The starting design is a 64-residue minibinder that lays its first strand alongside a strand of its target, a DUF4377 domain-containing protein from Bacteroidota. The end of the binder's first helix and the loop after it rest on the neighbouring sheet surface. All structures and effects on binding described here come from computation, not experiment.

Target: MKNVLFLIIFFLITNFSAQKPVLHDLKDPKMHAGCYIHGKNNPVANLSEDEGALFNLNGKDEIFPSIKGTKEYPEAFGNKTYKIYIRETKSVKDGESCIENKVYSIKIIYKKKAYLYSKKGMCGC

Starting design: MEFIFEVDEGTIYVTIDGVRRLMAALSLEELEEYEKFAEEYGHPSKRVEKEFRFLLAERRRAAA

The two are predicted to dock like this:
Amino acid sequence: MKNVLFLIIFFLITNFSAQKPVLHDLKDPKMHAGCYIHGKNNPVANLSEDEGALFNLNGKDEIFPSIKGTKEYPEAFGNKTYKIYIRETKSVKDGESCIENKVYSIKIIYKKKAYLYSKKGMCGC
Amino acid sequence: MEFIFEVDEGTIYVTIDGVRRLMAALSLEELEEYEKFAEEYGHPSKRVEKEFRFLLAERRRAAA
């Protein structure tokens, strides 16, 4: 019985440590001309930083450097821990302004699992 | 209502209102709710779209 209890505790501890990515609102989205993915109160992503894209996947804003995309997801960003693949599935120009309304497909690879999102966004000048 | 998908070792899961479920276990009503979401937001991947079309057709035939 004690060995079963240790296995159950170990299993619970391991599950608590295996936090999967969640697209959080950016704490500081650094609003410039560029492309953004919408969130609840702030964007969840800024795709237009000089050094890559800004995401909050685990409670902290972080810049993810550009990496090679795929045929399905032409834009990609990543570091040692996360790979983030972006595809624009819809783009509608907002009248005569420089604003384009977007729909994005987002694939996040973390620990060999894929997490898939569909979200609206925009690009503007 | 938002649908968040996960692919783990070839199996597709979906999280709806914080509850993670097998995509293959969605009811016809749930698949039709996702259809409305996908009309506005698109499908998050070609694989999810293919599975959805198969499941929706299967559930509709079963309900006929």

Every edit is in the binder, and each candidate is compared with the parent sequence, the best design up to that point.

## Serine 45

Loop residue Ser45 rests against the target's Leu116. What does p.Ser45Asp do?

The candidate is predicted to bind more tightly and becomes the parent sequence. Asp45 lies against target Tyr73. The backbones of binder Tyr41 and His43 gain hydrogen bonds to target Thr89 and Arg87, while those from Gly42 to target Ser118 and His43 to target Ser105 disappear. The benefit may come from this reseating of the loop.

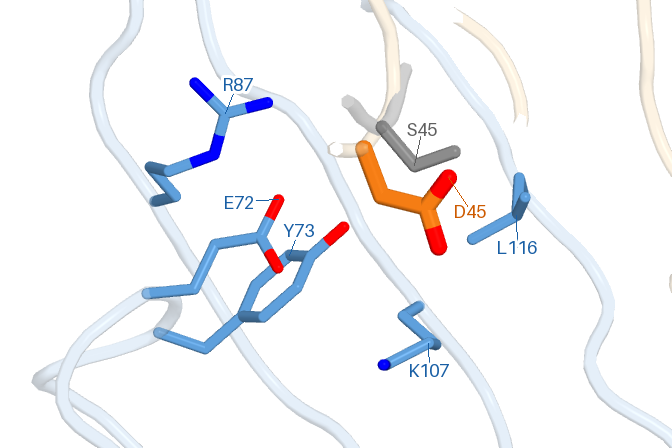
The p.Ser45Asp edit near target Glu72, Tyr73, Arg87, Lys107 and Leu116, with the old side chain gray, the new one orange and target residues blue. In every panel, a dashed line is a polar contact in that particular model; a bond that most other predictions lack is treated as absent in the text.

## Lysine 46

Lys46, in the second helix, touches target Glu72 and forms a backbone hydrogen bond with it. Does p.Lys46Arg matter?

It brings a predicted gain and is carried forward. Arg46 keeps the hydrogen bond but loses the side-chain packing, so the contacts do not explain the improvement.

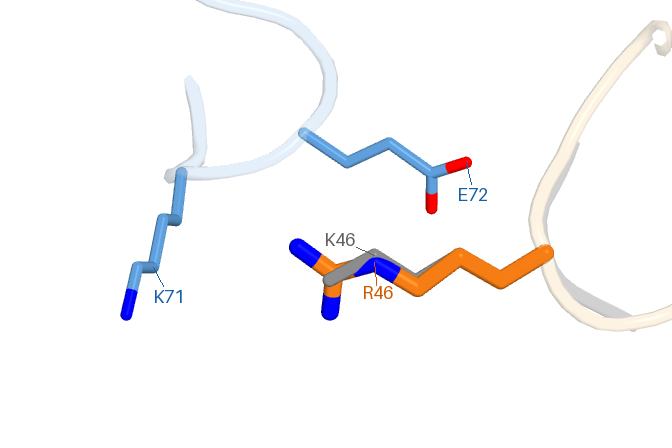
The p.Lys46Arg edit beside target Lys71 and Glu72.

## Proline 44 and aspartate 45

Pro44 touches target Leu116 and makes backbone hydrogen bonds to Tyr73, Arg87 and Ser105. Asp45 sits against target Tyr73, near the like-charged Glu72. How do p.Pro44Glu and p.Asp45Phe fare together?

The pair is predicted to be severely damaging, leaving no reliable bound structure. Losing proline's rigidity while adding a bulky ring could disrupt the loop, but the edits cannot be separated here.

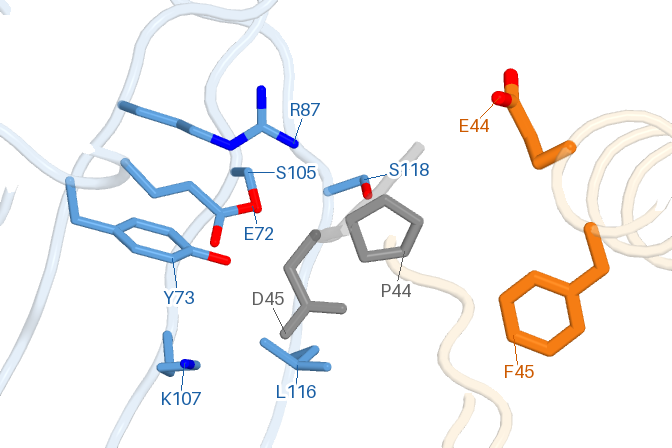
The p.Pro44Glu and p.Asp45Phe variant laid onto the earlier pose, near target Tyr73, Arg87, Ser105 and Leu116.

## Phenylalanine 5 and glutamate 39

Strand residue Phe5 pairs backbones with target Leu116 and leans on its side chain. Glu39, in the first helix, has a backbone hydrogen bond to target Lys90. What follows from p.Phe5Gln with p.Glu39Ala?

A large loss is predicted, and the binder cannot be placed with confidence. Removing a hydrophobic ring from the paired strand is a plausible cause, though the alanine may contribute.

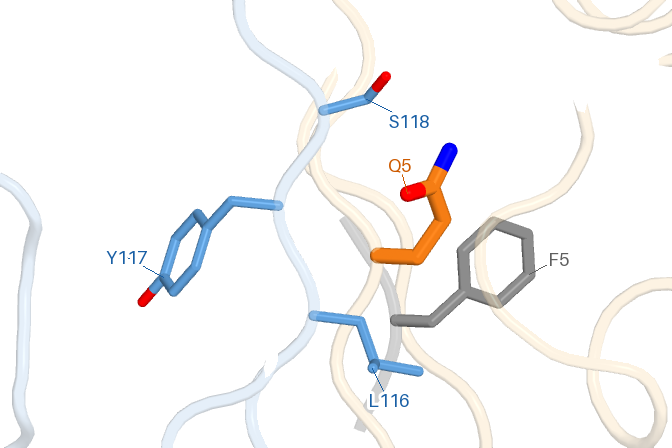
The p.Phe5Gln edit near target Leu116, Tyr117 and Ser118.

## Valine 7 and arginine 46

Val7 pairs backbones with target Ala114, and Arg46 has its backbone bond to target Glu72. What happens with p.Val7Glu and p.Arg46Gln?

This candidate is predicted to bind far more tightly, and both edits enter the parent sequence. Glu7 keeps the strand pairing, touches target Leu116 and forms a salt bridge with Lys107, which binder Asp45 now also leans on. Gln46 retains the backbone bond and nestles against Glu72. Giving Lys107 an acidic partner is an appealing explanation, but neither edit is tested alone.

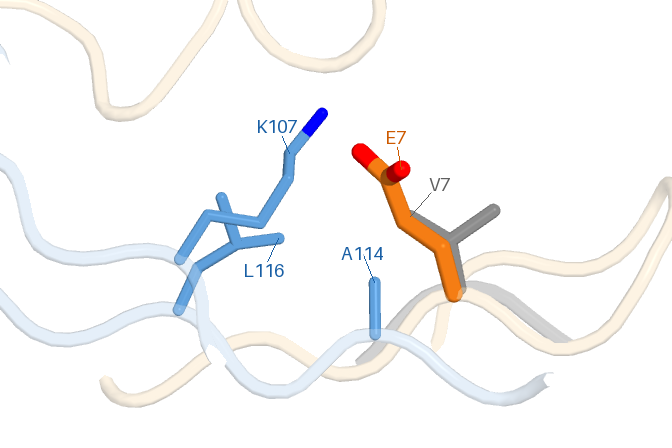
The p.Val7Glu edit near target Lys107, Ala114 and Leu116.

## Glutamate 40

Helix residue Glu40 lies along target Lys120, forms a salt bridge with it and has a backbone bond to Lys90. What is the effect of shortening it with p.Glu40Asp?

The edit is predicted to be tolerated, with no clear gain, so the parent sequence stands. Asp40 loses the packing but keeps both polar interactions, suggesting that those matter more than length.

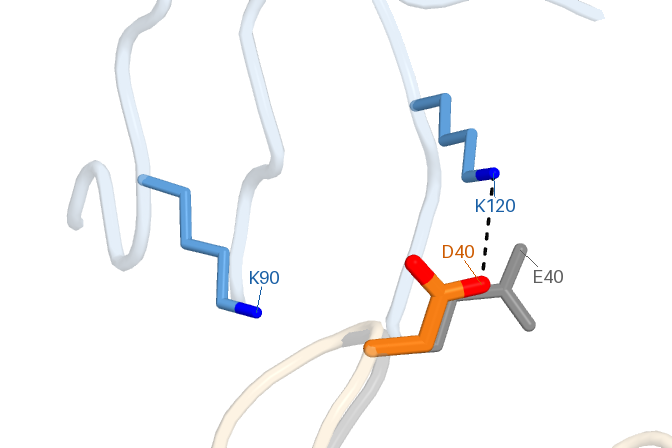
The p.Glu40Asp edit with target Lys90 and Lys120.

## Phenylalanine 5 and proline 44

Phe5 and Pro44 both touch target Leu116. What if each becomes larger, through p.Phe5Tyr and p.Pro44Phe?

Binding is predicted to be much weaker. Tyr5 keeps the old contacts, and Phe44 reaches target Tyr117 and Ser118 but loses the backbone bond to Tyr73. Binder Glu7 leaves Leu116, while Asp45 gives up its salt bridge with target Lys107 and approaches the acidic Glu72. The added bulk may displace the loop, although either edit could be responsible.

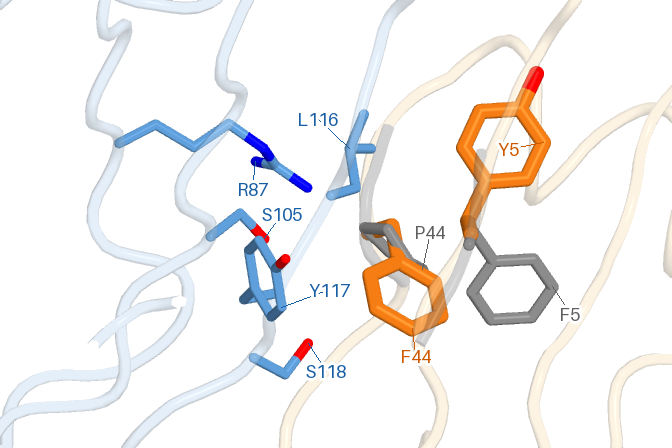
The p.Pro44Phe and p.Phe5Tyr edits near target Arg87, Ser105, Leu116, Tyr117 and Ser118.

## Proline 44

Pro44 sits on target Leu116, its backbone bonded to Tyr73, Arg87 and Ser105. What does p.Pro44Glu do alone?

It is predicted to diminish binding. Glu44 keeps all these contacts and even adds a hydrogen bond to target Ser118, so they do not account for the loss. Proline's ring may hold the loop in a shape that a flexible residue maintains less well.

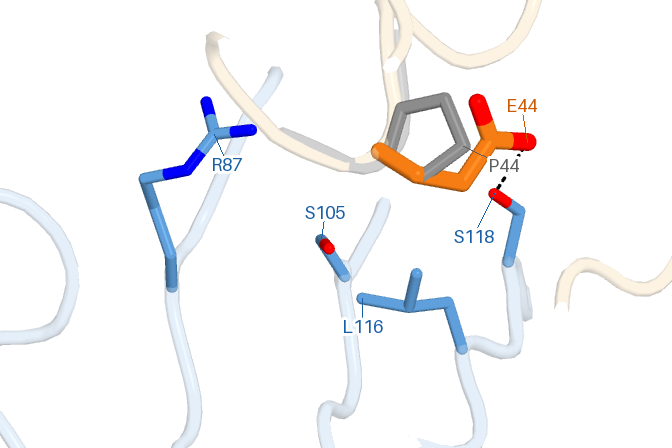
The p.Pro44Glu edit near target Arg87, Ser105, Leu116 and Ser118.

## Histidine 43

Loop residue His43 meets the target only through a backbone bond to Arg87. How does p.His43Thr fare?

The result is a predicted loss. Thr43 keeps that bond, but binder Asp45 no longer presses against target Lys107. A branched threonine may alter the loop's shape enough to affect its neighbours.

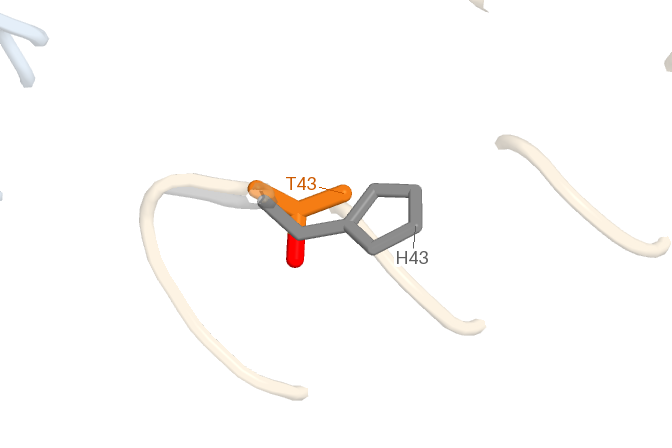
The p.His43Thr edit, with no target residue close enough to be drawn.

## Glutamate 6

Strand residue Glu6 rests on target Tyr115 and forms a salt bridge with Lys20. What comes of reversing its charge with p.Glu6Arg?

The candidate is predicted to bind more weakly. Arg6 still touches Tyr115, but the salt bridge is gone, and binder Asp45 slips off target Leu116. Losing the charged partner of Lys20 is the likely cost.

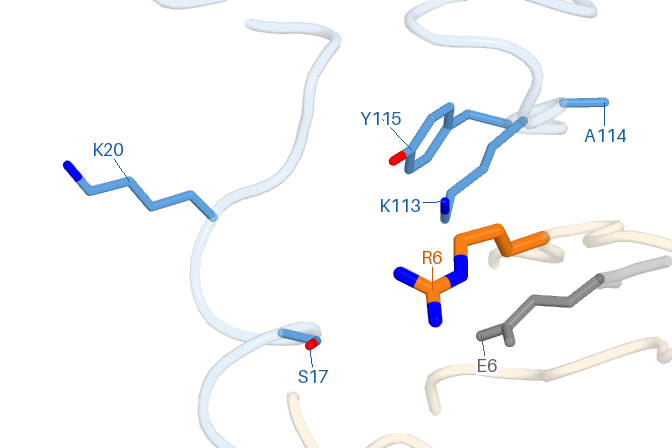
The p.Glu6Arg edit near target Lys20, Lys113, Ala114 and Tyr115.

## Glutamate 39

Glu39 has a backbone bond to target Lys90. What does the same reversal, p.Glu39Arg, do here?

Predicted binding is essentially unchanged, and the edit is not kept. Arg39 makes the same bond, and its charge probably matters little because the side chain does not engage the target.

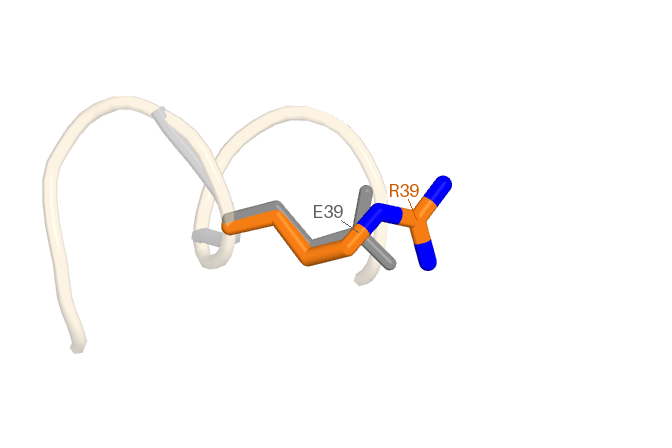
The p.Glu39Arg edit, with no target residue near enough to be drawn.

## Tyrosine 41 and aspartate 45

Helix residue Tyr41 covers target Val103, Ser118, Lys119 and Lys120, with a backbone bond to Thr89. Asp45 touches target Tyr73 and Leu116 and forms a salt bridge with Lys107. What about p.Tyr41Phe with p.Asp45Phe?

The combination is predicted to diminish binding sharply, and no dependable pose emerges. Phenylalanine at 45 cannot form the salt bridge and may crowd the loop. Both candidates carrying it suffer large predicted losses, though each has another edit.

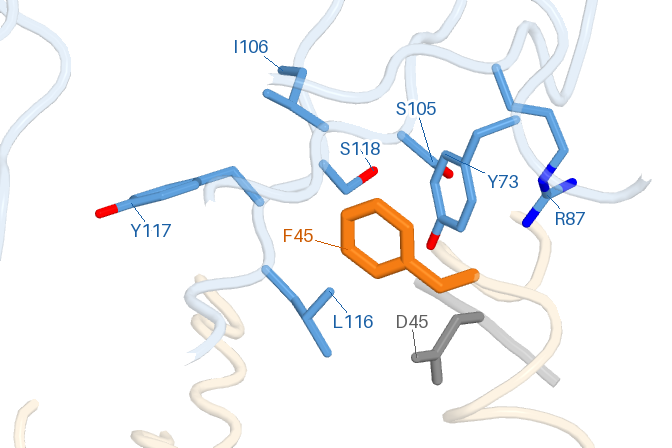
The p.Asp45Phe edit near target Tyr73, Arg87, Ser105 and Leu116.

## Tyrosine 41 and glutamine 46

Tyr41 spans the patch between target Val103 and Lys120, while Gln46 rests on target Glu72. How does p.Tyr41Phe fare alongside p.Gln46Lys?

The pair is predicted to be neutral, leaving the parent sequence in place. Phe41 keeps its contacts except with target Lys119, and Lys46 meets Glu72 as glutamine did, though binder Asp45 loses touch with Leu116. The tyrosine hydroxyl thus looks dispensable, which points to Phe45 as the previous candidate's main problem.

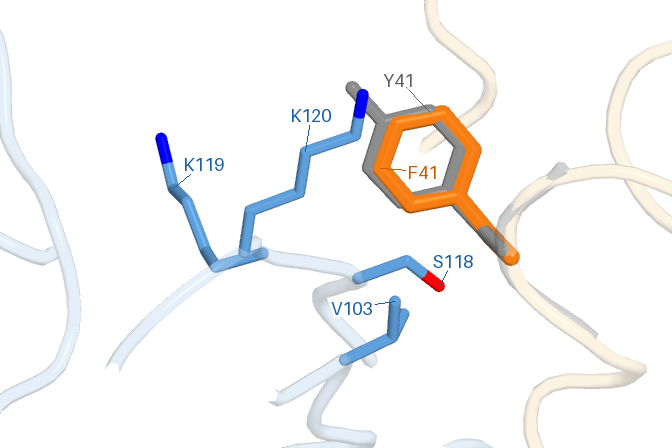
The p.Tyr41Phe edit near target Val103, Ser118, Lys119 and Lys120.

## Phenylalanine 5

Phe5 meets target Leu116 through both backbone and ring. What does p.Phe5Gln do by itself?

It is predicted to be damaging. The binder strand slides by two residues: Gln5 still touches Leu116 but pairs with target Ala114, and binder Phe3 takes over the pairing with Leu116. The salt bridges from Glu2 to target Lys119 and Glu6 to target Lys20 are lost. That another phenylalanine moves in suggests that a hydrophobic ring at Leu116 sets the strand's alignment.

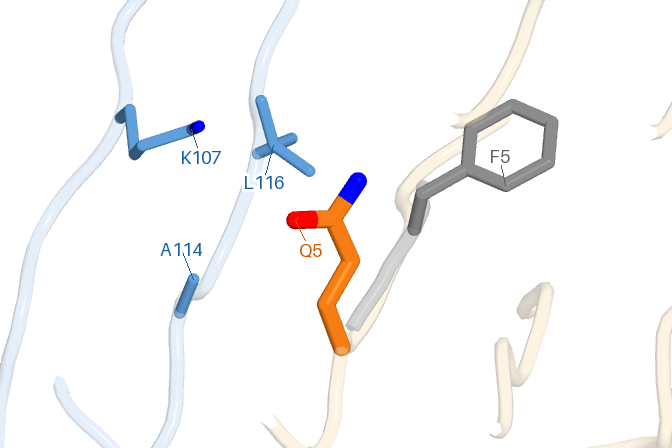
The p.Phe5Gln edit, with the old binder laid onto the new pose, near target Lys107, Ala114 and Leu116.

## Phenylalanine 37 and tyrosine 41

Phe37 and Tyr41, a helical turn apart, both lie against target Ser118. What happens when they become aliphatic, with p.Phe37Leu and p.Tyr41Ile?

The predicted loss is large, and no trustworthy complex is obtained. Smaller, branched side chains may cover this surface less well than flat rings, but their separate effects are unknown.

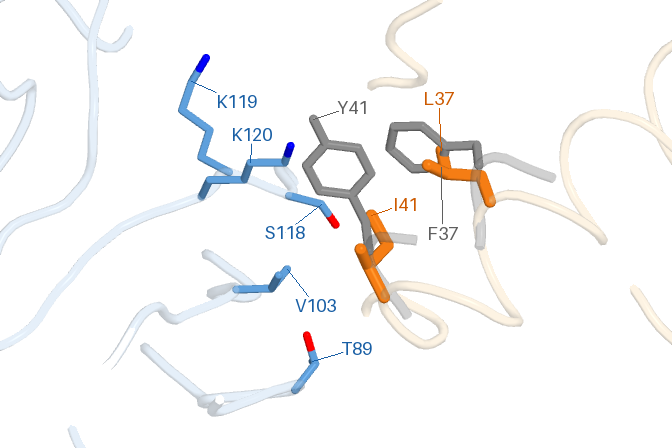
The p.Tyr41Ile and p.Phe37Leu edits near target Thr89, Val103, Ser118, Lys119 and Lys120.

## Glutamate 6 again

Glu6 reaches across target Tyr115 to Lys20. What is the effect of p.Glu6Asp, which keeps the charge on a shorter side chain?

The candidate is predicted to bind far more weakly. Asp6 touches Tyr115 but makes no salt bridge, apparently falling short of Lys20, and binder Asp45 leaves target Leu116. Arginine loses the same contacts, so these do not explain why aspartate fares worse.

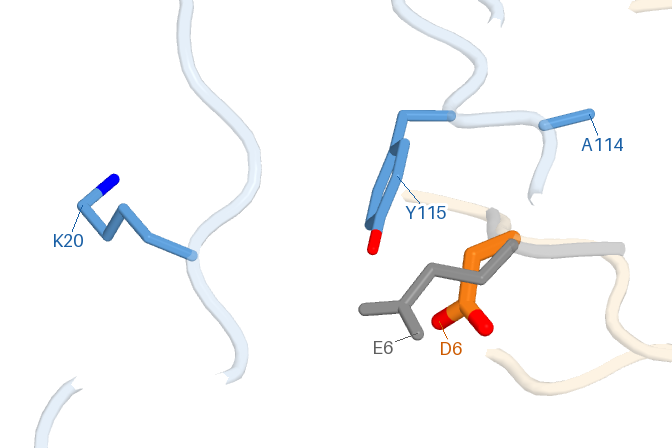
The p.Glu6Asp edit near target Lys20, Ala114 and Tyr115.

## What the target favors

The best design carries p.Val7Glu, p.Ser45Asp and p.Lys46Gln, the last by way of arginine. It has a confidently modelled interface and is predicted to bind far more tightly than the starting design.

Final design: MEFIFEEDEGTIYVTIDGVRRLMAALSLEELEEYEKFAEEYGHPDQRVEKEFRFLLAERRRAAA

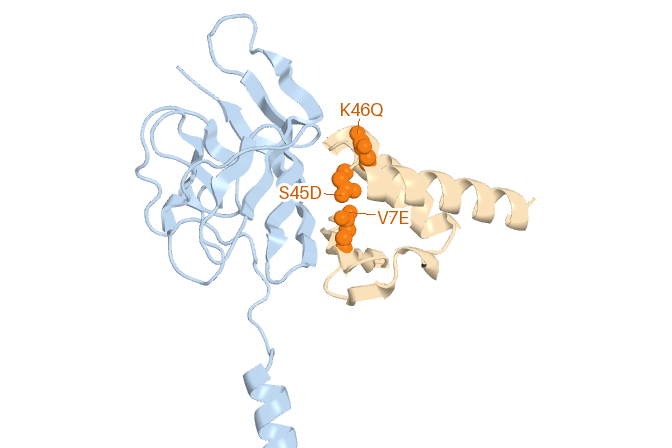
The whole final complex, with the target pale blue, the binder pale orange and side chains that differ from the start as orange spheres.

The predictions favor a binder strand paired with target Ala114 and Leu116, with phenylalanine at position 5 and a full-length glutamate at 6 to reach target Lys20. They also favor acids at 7 and 45 around target Lys107, a loop that retains His43 and Pro44, and aromatic rings at 37 and 41 over target Ser118, though the evidence for 7, 37 and 41 comes from paired edits.

There appears to be more freedom at 39, at 46, and between the two acids at 40. The changes to avoid, by these predictions, are a polar glutamine at 5, a shorter or positive side chain at 6, bulky rings at 44 or 45, and loss of both rings at 37 and 41.